# Side-chain choices in a minibinder for ribosomal protein eL18

How does a small protein cover exposed hydrophobic side chains while also accommodating the charged groups beside them? This site on the large ribosomal subunit protein eL18 from Candidatus Marsarchaeota poses that problem. One helix presents leucine, phenylalanine and methionine among several arginines, with loops and short strands alongside.

Target sequence: MKRTGPTNLFLRMEIRRIKKAAKGSAFWKAVFKEVNKSRRLVHEVNLSKIARYAKPDSIVVVPGRVLGAGTINSPITIAALSFSKSAQKKIVQAGGRALPLSEVVRVNPSGSGLVILK

Starting 70-residue binder: SLMFYSEAEILSNPVLRQEFIRFLKEDYGPDDPELKEMISYLAAYYKDDPEKMAGVREINEEMGAGVDLQ

Predicted structure:
């Protein structure tokens, strides 16, 4: 498979920030394991699965890419490595937030109370 | 958030470049080998694109990385 072009600049930064958090957190270490060097094995999670398992006031942590298949009808904050354009649009239209993983690292460096959805 | 902009959009937009430089400065010092590798990769990829290369040069200069750019 041909090596991809310029798409990884932001993702390299994100993985680095997660790696730093993993030094002090079992949760972020688990996230780091899923995101590091698993690009071909990156988890892809549809909005339908997120909507099924998420609570309205919780942050959903996806160690991969969020895809736009399905519906989301409540304001859910979702953090991921990346979002498809349709996923981003649907999340925002439902009143939710699509965040980079490093933003959750910044506000919750221990990972206390967070769960990984993959 | 920068996560919704492509690399090309960031490199070609002076405002987004400055935001990205601030983002980089949170994690990298000028001597960090990962920073130098990133700048070298961008320069090689965008070598024939003057607009994007201007962005790469700005990042190199503002970060103090000292990568030898053509």
């Amino acid at each position: 498979m041909k090596r991809t072009g310029p798409t990884n600049l932001f993702l390299r930064m994100e993985i680095r920030r997660i790696k730093k958090a993993a030094k002090g957190s079992a949760f972020w270490k688990a996230v780091f394991k899923e995101v590091n060097k698993s690009r071909r094995l990156v988890h892809e999670v549809n909005l339908s699965k997120i909507a099924r398992y998420a609570k309205p006031d919780s942050i959903v942590v996806v160690p991969g890419r969020v895809l736009g298949a399905g519906t989301i009808n409540s304001p859910i904050t979702i953090a991921a490595l990346s979002f498809s354009k349709s996923a981003q649009k649907k999340i925002v239209q439902a009143g939710g937030r699509a965040l980079p993983l490093s933003e959750v690292v910044r506000v919750n460096p221990s990972g206390s109370g967070l769960v990984i959805l993959k | 958030s920068l996560m919704f902009y492509s690399e090309a959009e960031i490199l070609s937009n002076p405002v987004l470049r400055q935001e990205f430089i601030r983002f980089l400065k949170e994690d990298y010092g000028p001597d960090d080998p990962e920073l130098k590798e990133m700048i070298s990769y961008l320069a090689a990829y965008y070598k024939d694109d003057p607009e994007k290369m201007a962005g790469v040069r700005e990042i190199n200069e503002e970060m103090g990385a000292g990568v030898d750019l053509q």

All structures and binding outcomes here are computed, and none comes from an experiment. Each trial mutates the binder and is compared with the parent sequence, the best design up to that point.

## Trial 1: F4L and E26L

Binder Phe4, in the N-terminal loop, rests against target Gln88, while Glu26 in binder helix 2 pairs with target Arg17. Changing both to leucine is predicted to be deleterious. The model cannot place this variant reliably, so its contacts are unknown.

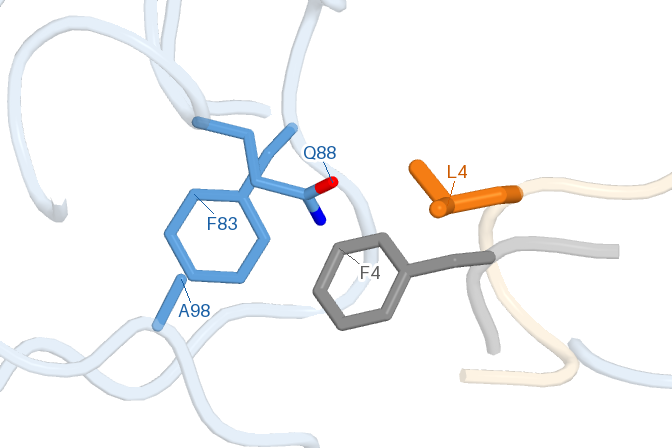
F4L is shown near target Phe83, Gln88 and Ala98, with the old side chain gray, the new one orange and target residues blue. In every panel, a dashed line is a polar contact in that particular model; the text goes by what most predictions agree on, which may be fewer bonds.

## Trial 2: F4L

Now Phe4, the binder's contact with target Gln88, changes alone. The calculation disfavors this too, again without a dependable binding geometry. F4L is therefore enough to do harm, perhaps because leucine lacks the ring's reach and flat surface.

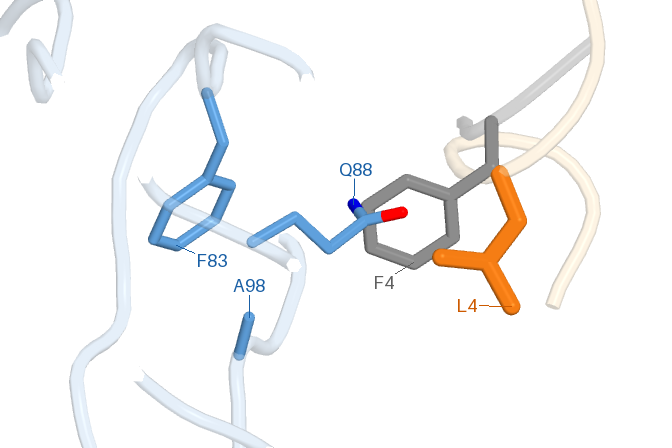
F4L is shown with target Phe83, Gln88 and Ala98.

## Trial 3: L2K and E7R

Binder Leu2 grazes target Phe10, and Glu7 in binder helix 1 lies against target Pro6 and Leu9. With both made basic, the modelled interaction gets weaker. No trustworthy pose emerges, though added positive charge plausibly suits this arginine-rich surface poorly.

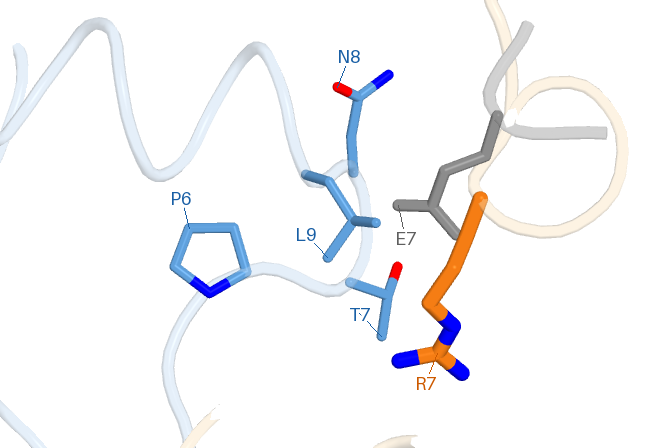
E7R appears beside target Pro6, Thr7, Asn8 and Leu9.

## Trial 4: F23E and D32E

In binder helix 2, Phe23 touches target Met13 and Arg17, while binder loop residue Asp32 pairs with target Arg16. Glutamate at both positions is predicted to be neutral, and the parent sequence stays. Glu23 keeps the methionine contact and forms a salt bridge to target Arg17, possibly offsetting lost ring packing. Glu32 preserves the existing ion pair.

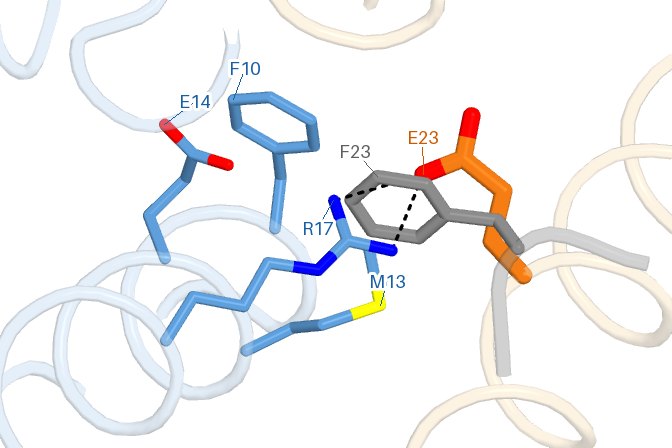
F23E is drawn with target Phe10, Met13, Glu14 and Arg17.

## Trial 5: E7D

Binder Glu7, against target Pro6 and Leu9, is shortened by one methylene. The mutation is predicted to be beneficial and enters the parent sequence. Asp7 contacts target Asn8 and Leu9 and hydrogen-bonds to their backbone. The shorter side chain probably holds its carboxylate where amide groups are exposed at the start of the target helix. Elsewhere, binder Tyr41 and Leu42 gain contacts with target Gly5 and Pro6, respectively.

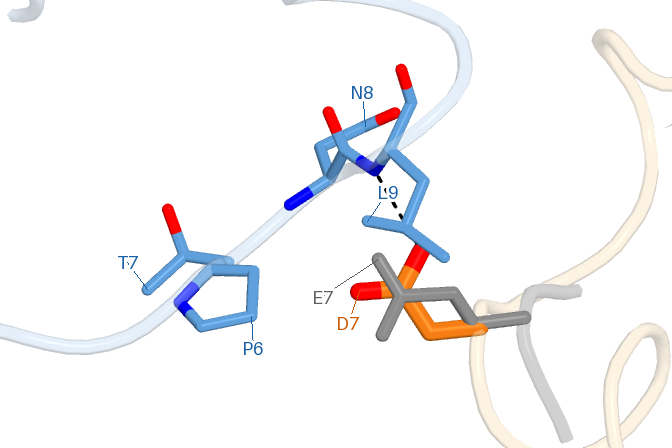
E7D appears beside target Pro6, Thr7, Asn8 and Leu9.

## Trial 6: E26Q and E34K

Binder Glu26 and Glu34, in helices 2 and 3, form salt bridges to target Arg17 and Arg16, respectively. The calculation disfavors their joint replacement. Gln26 still hydrogen-bonds to its arginine, but Lys34 hardly reaches the other. Lost charge complementarity is the likely cost.

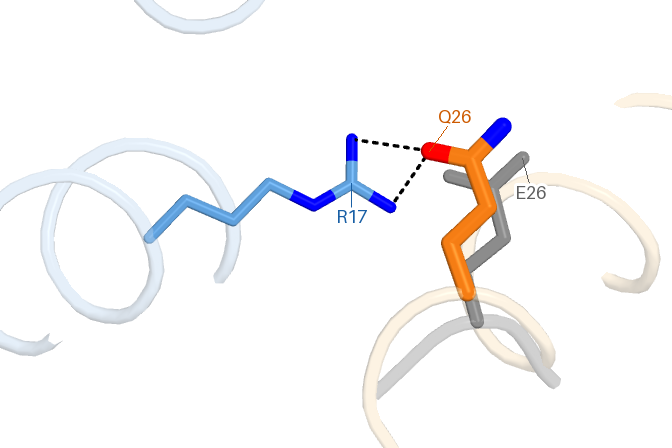
E26Q is shown with target Arg17.

## Trial 7: M3R and D32E

Binder loop residue Met3 nestles among target Phe10, Phe83, Leu99 and Pro100, and binder Asp32 pairs with target Arg16. The modelled interaction gets much weaker with these mutations, and the binder's placement becomes uncertain. Putting a charge in a hydrophobic pocket is the more plausible cause, although M3R is not tested alone.

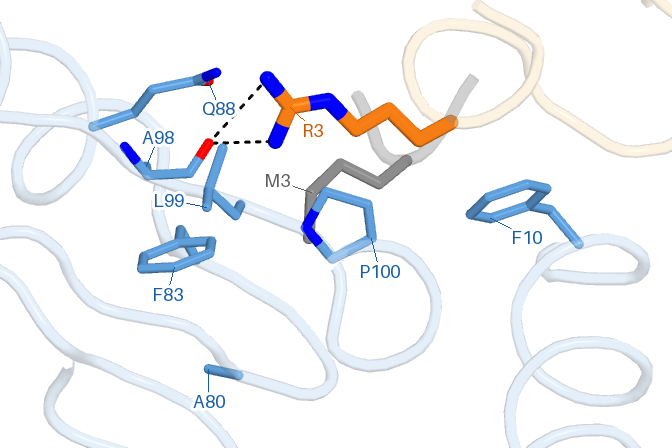
M3R is drawn among target Phe10, Phe83, Leu99 and Pro100.

## Trial 8: F23L and Y41E

Binder Phe23 contacts target Phe10, Met13 and Arg17, while Tyr41 in binder helix 3 covers target Gly5 and Pro6. The calculation favors the pair, and both mutations are carried forward. Leu23 remains against target Met13, and Glu41 forms a salt bridge to target Arg12. Binder Met38 also reaches that arginine, although binder Leu24 loses target Met13. The new ion pair may explain the gain, but the two contributions cannot be separated.

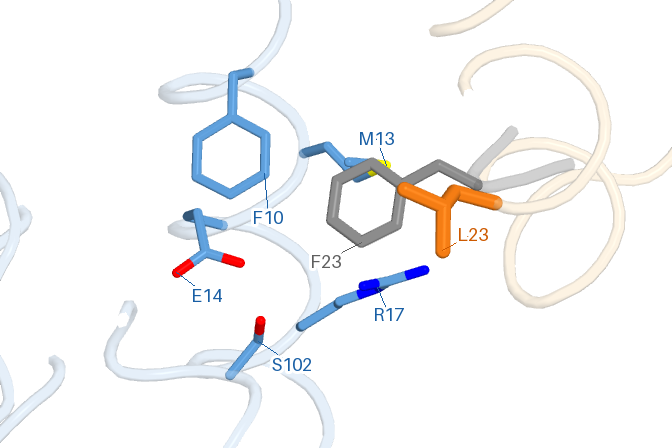
F23L is drawn with target Phe10, Met13, Glu14 and Arg17.

## Trial 9: F4L and M38E

Binder Phe4 touches target Gln88, and Met38 in binder helix 3 lies across target Leu9 and Arg12. This combination is predicted to be strongly deleterious. Leu4 keeps its neighbor, while Glu38 gains salt bridges to target Arg3 and Arg12 but leaves target Leu9. The ion pairs apparently cannot repay the lost hydrophobic packing, and F4L, already disfavored alone, may share the blame.

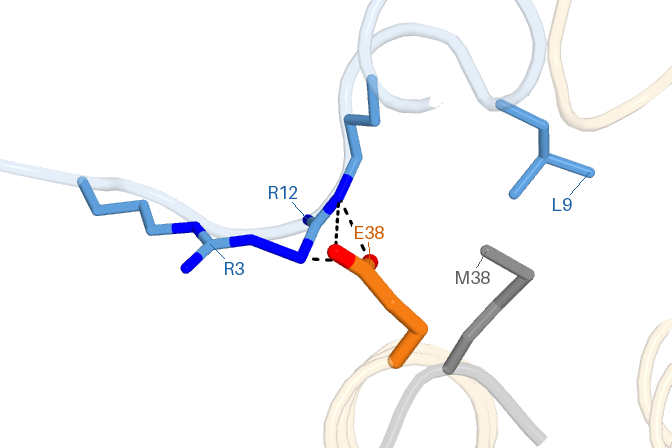
M38E is shown near target Arg3, Leu9 and Arg12.

## Trial 10: M3W and F20L

Binder Met3 occupies the pocket around target Phe10 and Phe83, and Phe20 in binder helix 2 spans target Leu9 and Met13. With both replaced, the modelled interaction gets weaker. Trp3 adds a contact with target Leu81, Leu20 loses target Met13, and binder Leu23 loses a backbone hydrogen bond to target Arg17. The bulky indole may shift the binder, or the smaller leucine may cover too little.

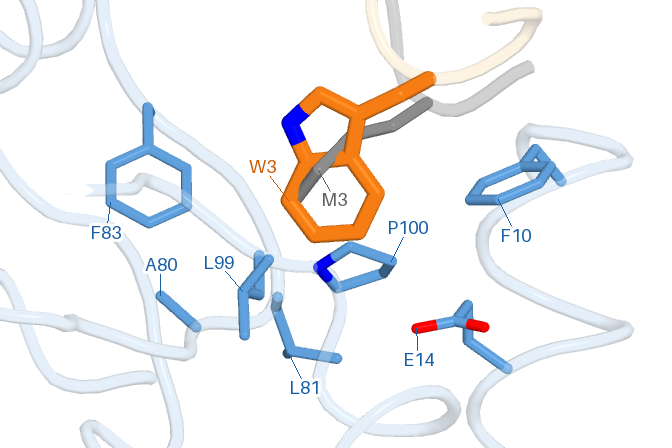
M3W is drawn among target Phe10, Leu81, Phe83, Leu99 and Pro100.

## Trial 11: F20M and Y28W

Binder Phe20 contacts target Leu9 and Met13, and binder loop residue Tyr28 leans on target Arg16. The predicted effect of these mutations is neutral, so neither is kept. Met20 touches target Leu9 and Phe10, while Trp28 covers target Met13 as well as Arg16. Binder Met38 loses target Leu9. Packing seems to be redistributed with little net gain.

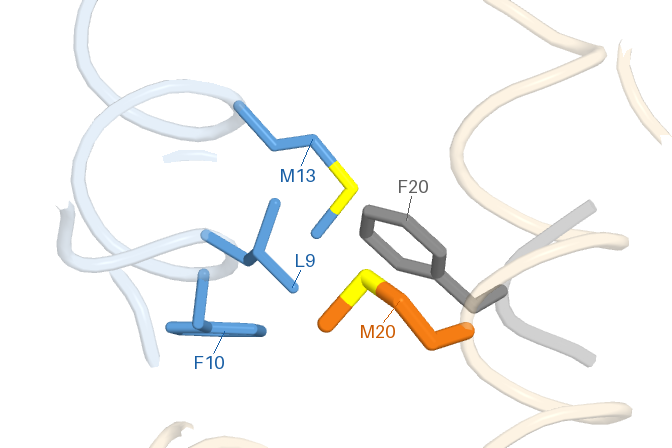
F20M appears with target Leu9, Phe10 and Met13.

## Trial 12: L2V and D7S

Binder Leu2 rests on target Phe10, and binder Asp7 hydrogen-bonds to the backbone of target Leu9. The calculation strongly disfavors this pair of mutations. Val2 makes no persistent contact, and Ser7 bonds to the backbone of target Thr7 instead. Binder Tyr5 and Ile10 gain contacts, but binder Met3 loses target Phe10, Phe83 and Leu99, suggesting that the N-terminal loop slips from its pocket.

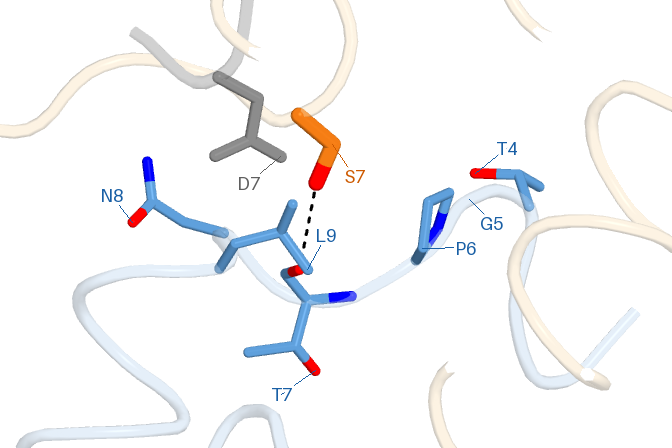
D7S is shown along target residues Thr4 to Leu9.

## Trial 13: M3Y

Binder Met3, surrounded by target Phe10, Ser82, Phe83, Leu99 and Pro100, becomes tyrosine. This single mutation is predicted to be strongly deleterious. Tyr3 keeps most of those neighbors but loses target Leu99, and binder Leu23 loses its backbone hydrogen bond to target Arg17. A rigid ring with a polar tip probably fits the pocket less well than a flexible thioether.

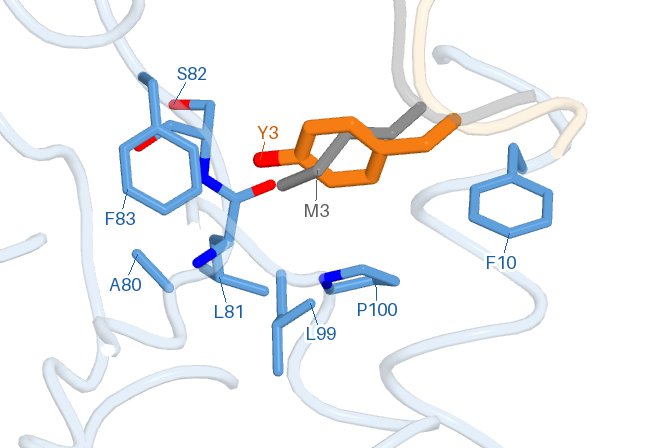
M3Y is drawn among target Phe10, Ser82, Phe83, Leu99 and Pro100.

## Trial 14: M3Y and D7E

Binder Met3 sits in its pocket, and binder Asp7 lies against target Asn8 and Leu9. When both change, the modelled interaction gets far weaker. Tyr3 retains only target Phe10 and Pro100. Glu7 hydrogen-bonds to target Thr7 and the Leu9 backbone, but binder Tyr45 leaves target Gly5 and Pro6. M3Y alone carries a large penalty, so the share due to D7E is unclear.

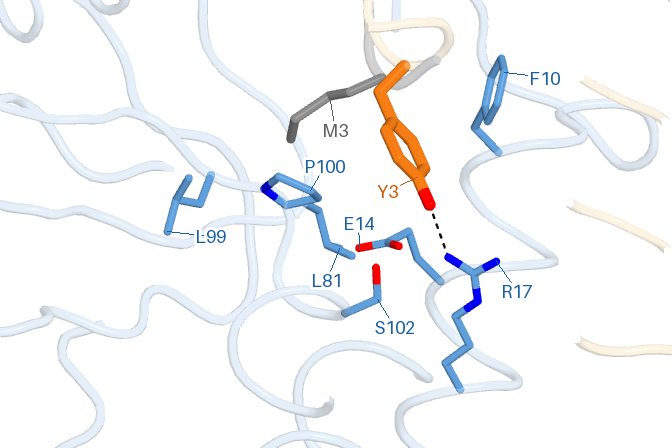
M3Y is shown near target Phe10, Leu81, Leu99 and Pro100.

## Trial 15: M3W and Y28E

Binder Met3 fills the pocket beside target Phe83, and binder Tyr28 lies along target Arg16. These replacements are heavily disfavored by the calculation. Trp3 remains in the pocket and reaches target Ala98. Glu28 forms a salt bridge to target Arg16, while binder Asp27 loses its backbone hydrogen bond to that residue. Crowding in the pocket or loss of the tyrosine ring could outweigh the added ion pair.

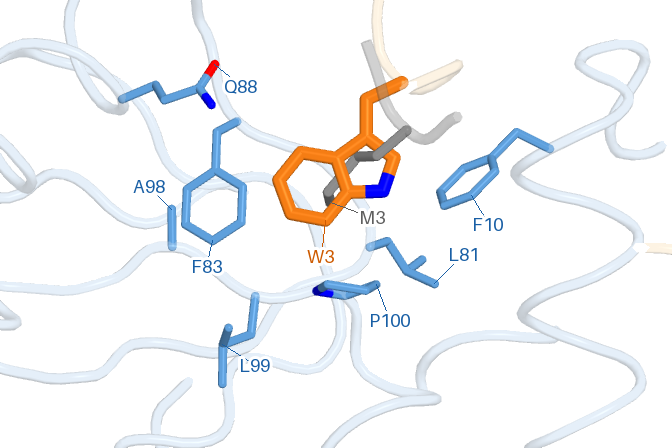
M3W is drawn among target Phe10, Phe83, Ala98, Leu99 and Pro100.

## Trial 16: F20M and Y45M

Binder Phe20 spans target Leu9 and Met13, and Tyr45 in binder helix 3 touches target Gly5 and Pro6. Methionine at both positions is predicted to be beneficial, and both are retained. Met20 settles against target Leu9 and Phe10, while Met45 keeps only target Pro6. These contacts do not readily explain the gain. F20M with Y28W is neutral, which hints at a role for Y45M without isolating it.

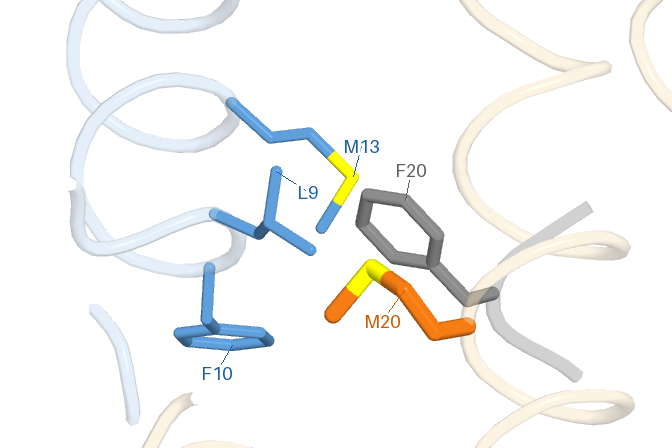
F20M appears with target Leu9, Phe10 and Met13.

## The resulting design

The best design combines E7D, F20M, F23L, Y41E and Y45M. The calculation strongly favors it over the start and models its interface with confidence.

Final sequence: SLMFYSDAEILSNPVLRQEMIRLLKEDYGPDDPELKEMISELAAMYKDDPEKMAGVREINEEMGAGVDLQ

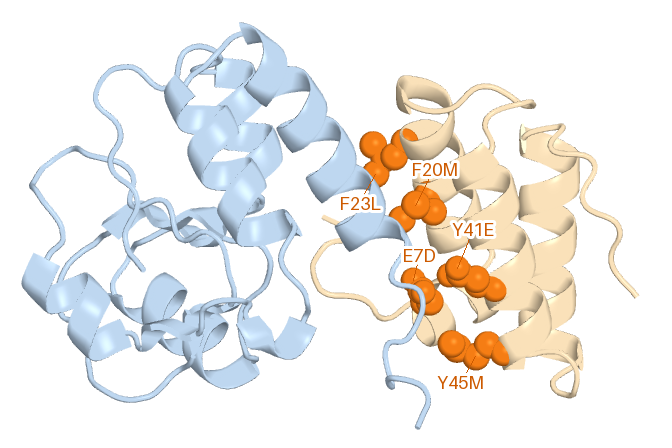
The whole final complex shows the target in pale blue and the binder in pale orange, with side chains that differ from the start as orange spheres.

## What this target wants from a binder

The predictions favor a hydrophobic N-terminal anchor. Binder Met3 occupies the pocket formed by target Phe10, Phe83, Leu99 and Pro100, flanked by binder Leu2 and Phe4. At binder position 7, they favor a short aspartate that hydrogen-bonds to the backbone of target Asn8 and Leu9.

In the preferred model, methionines and leucines at binder positions 20, 23, 38, 42 and 45 cover target Pro6, Leu9, Phe10 and Met13. Acidic residues at binder positions 26, 27, 32, 34, 37 and 41 meet target Arg12, Arg16, Arg17 and Lys20, and binder Tyr28 rests on target Arg16.

Single mutations argue against tyrosine at binder position 3, leucine at 4 and glutamate at 7. Paired mutations argue, less directly, against tryptophan or arginine at 3, serine at 7, positive charge at 2, 7 or 34, and trading the packing at 28 or 38 for another salt bridge.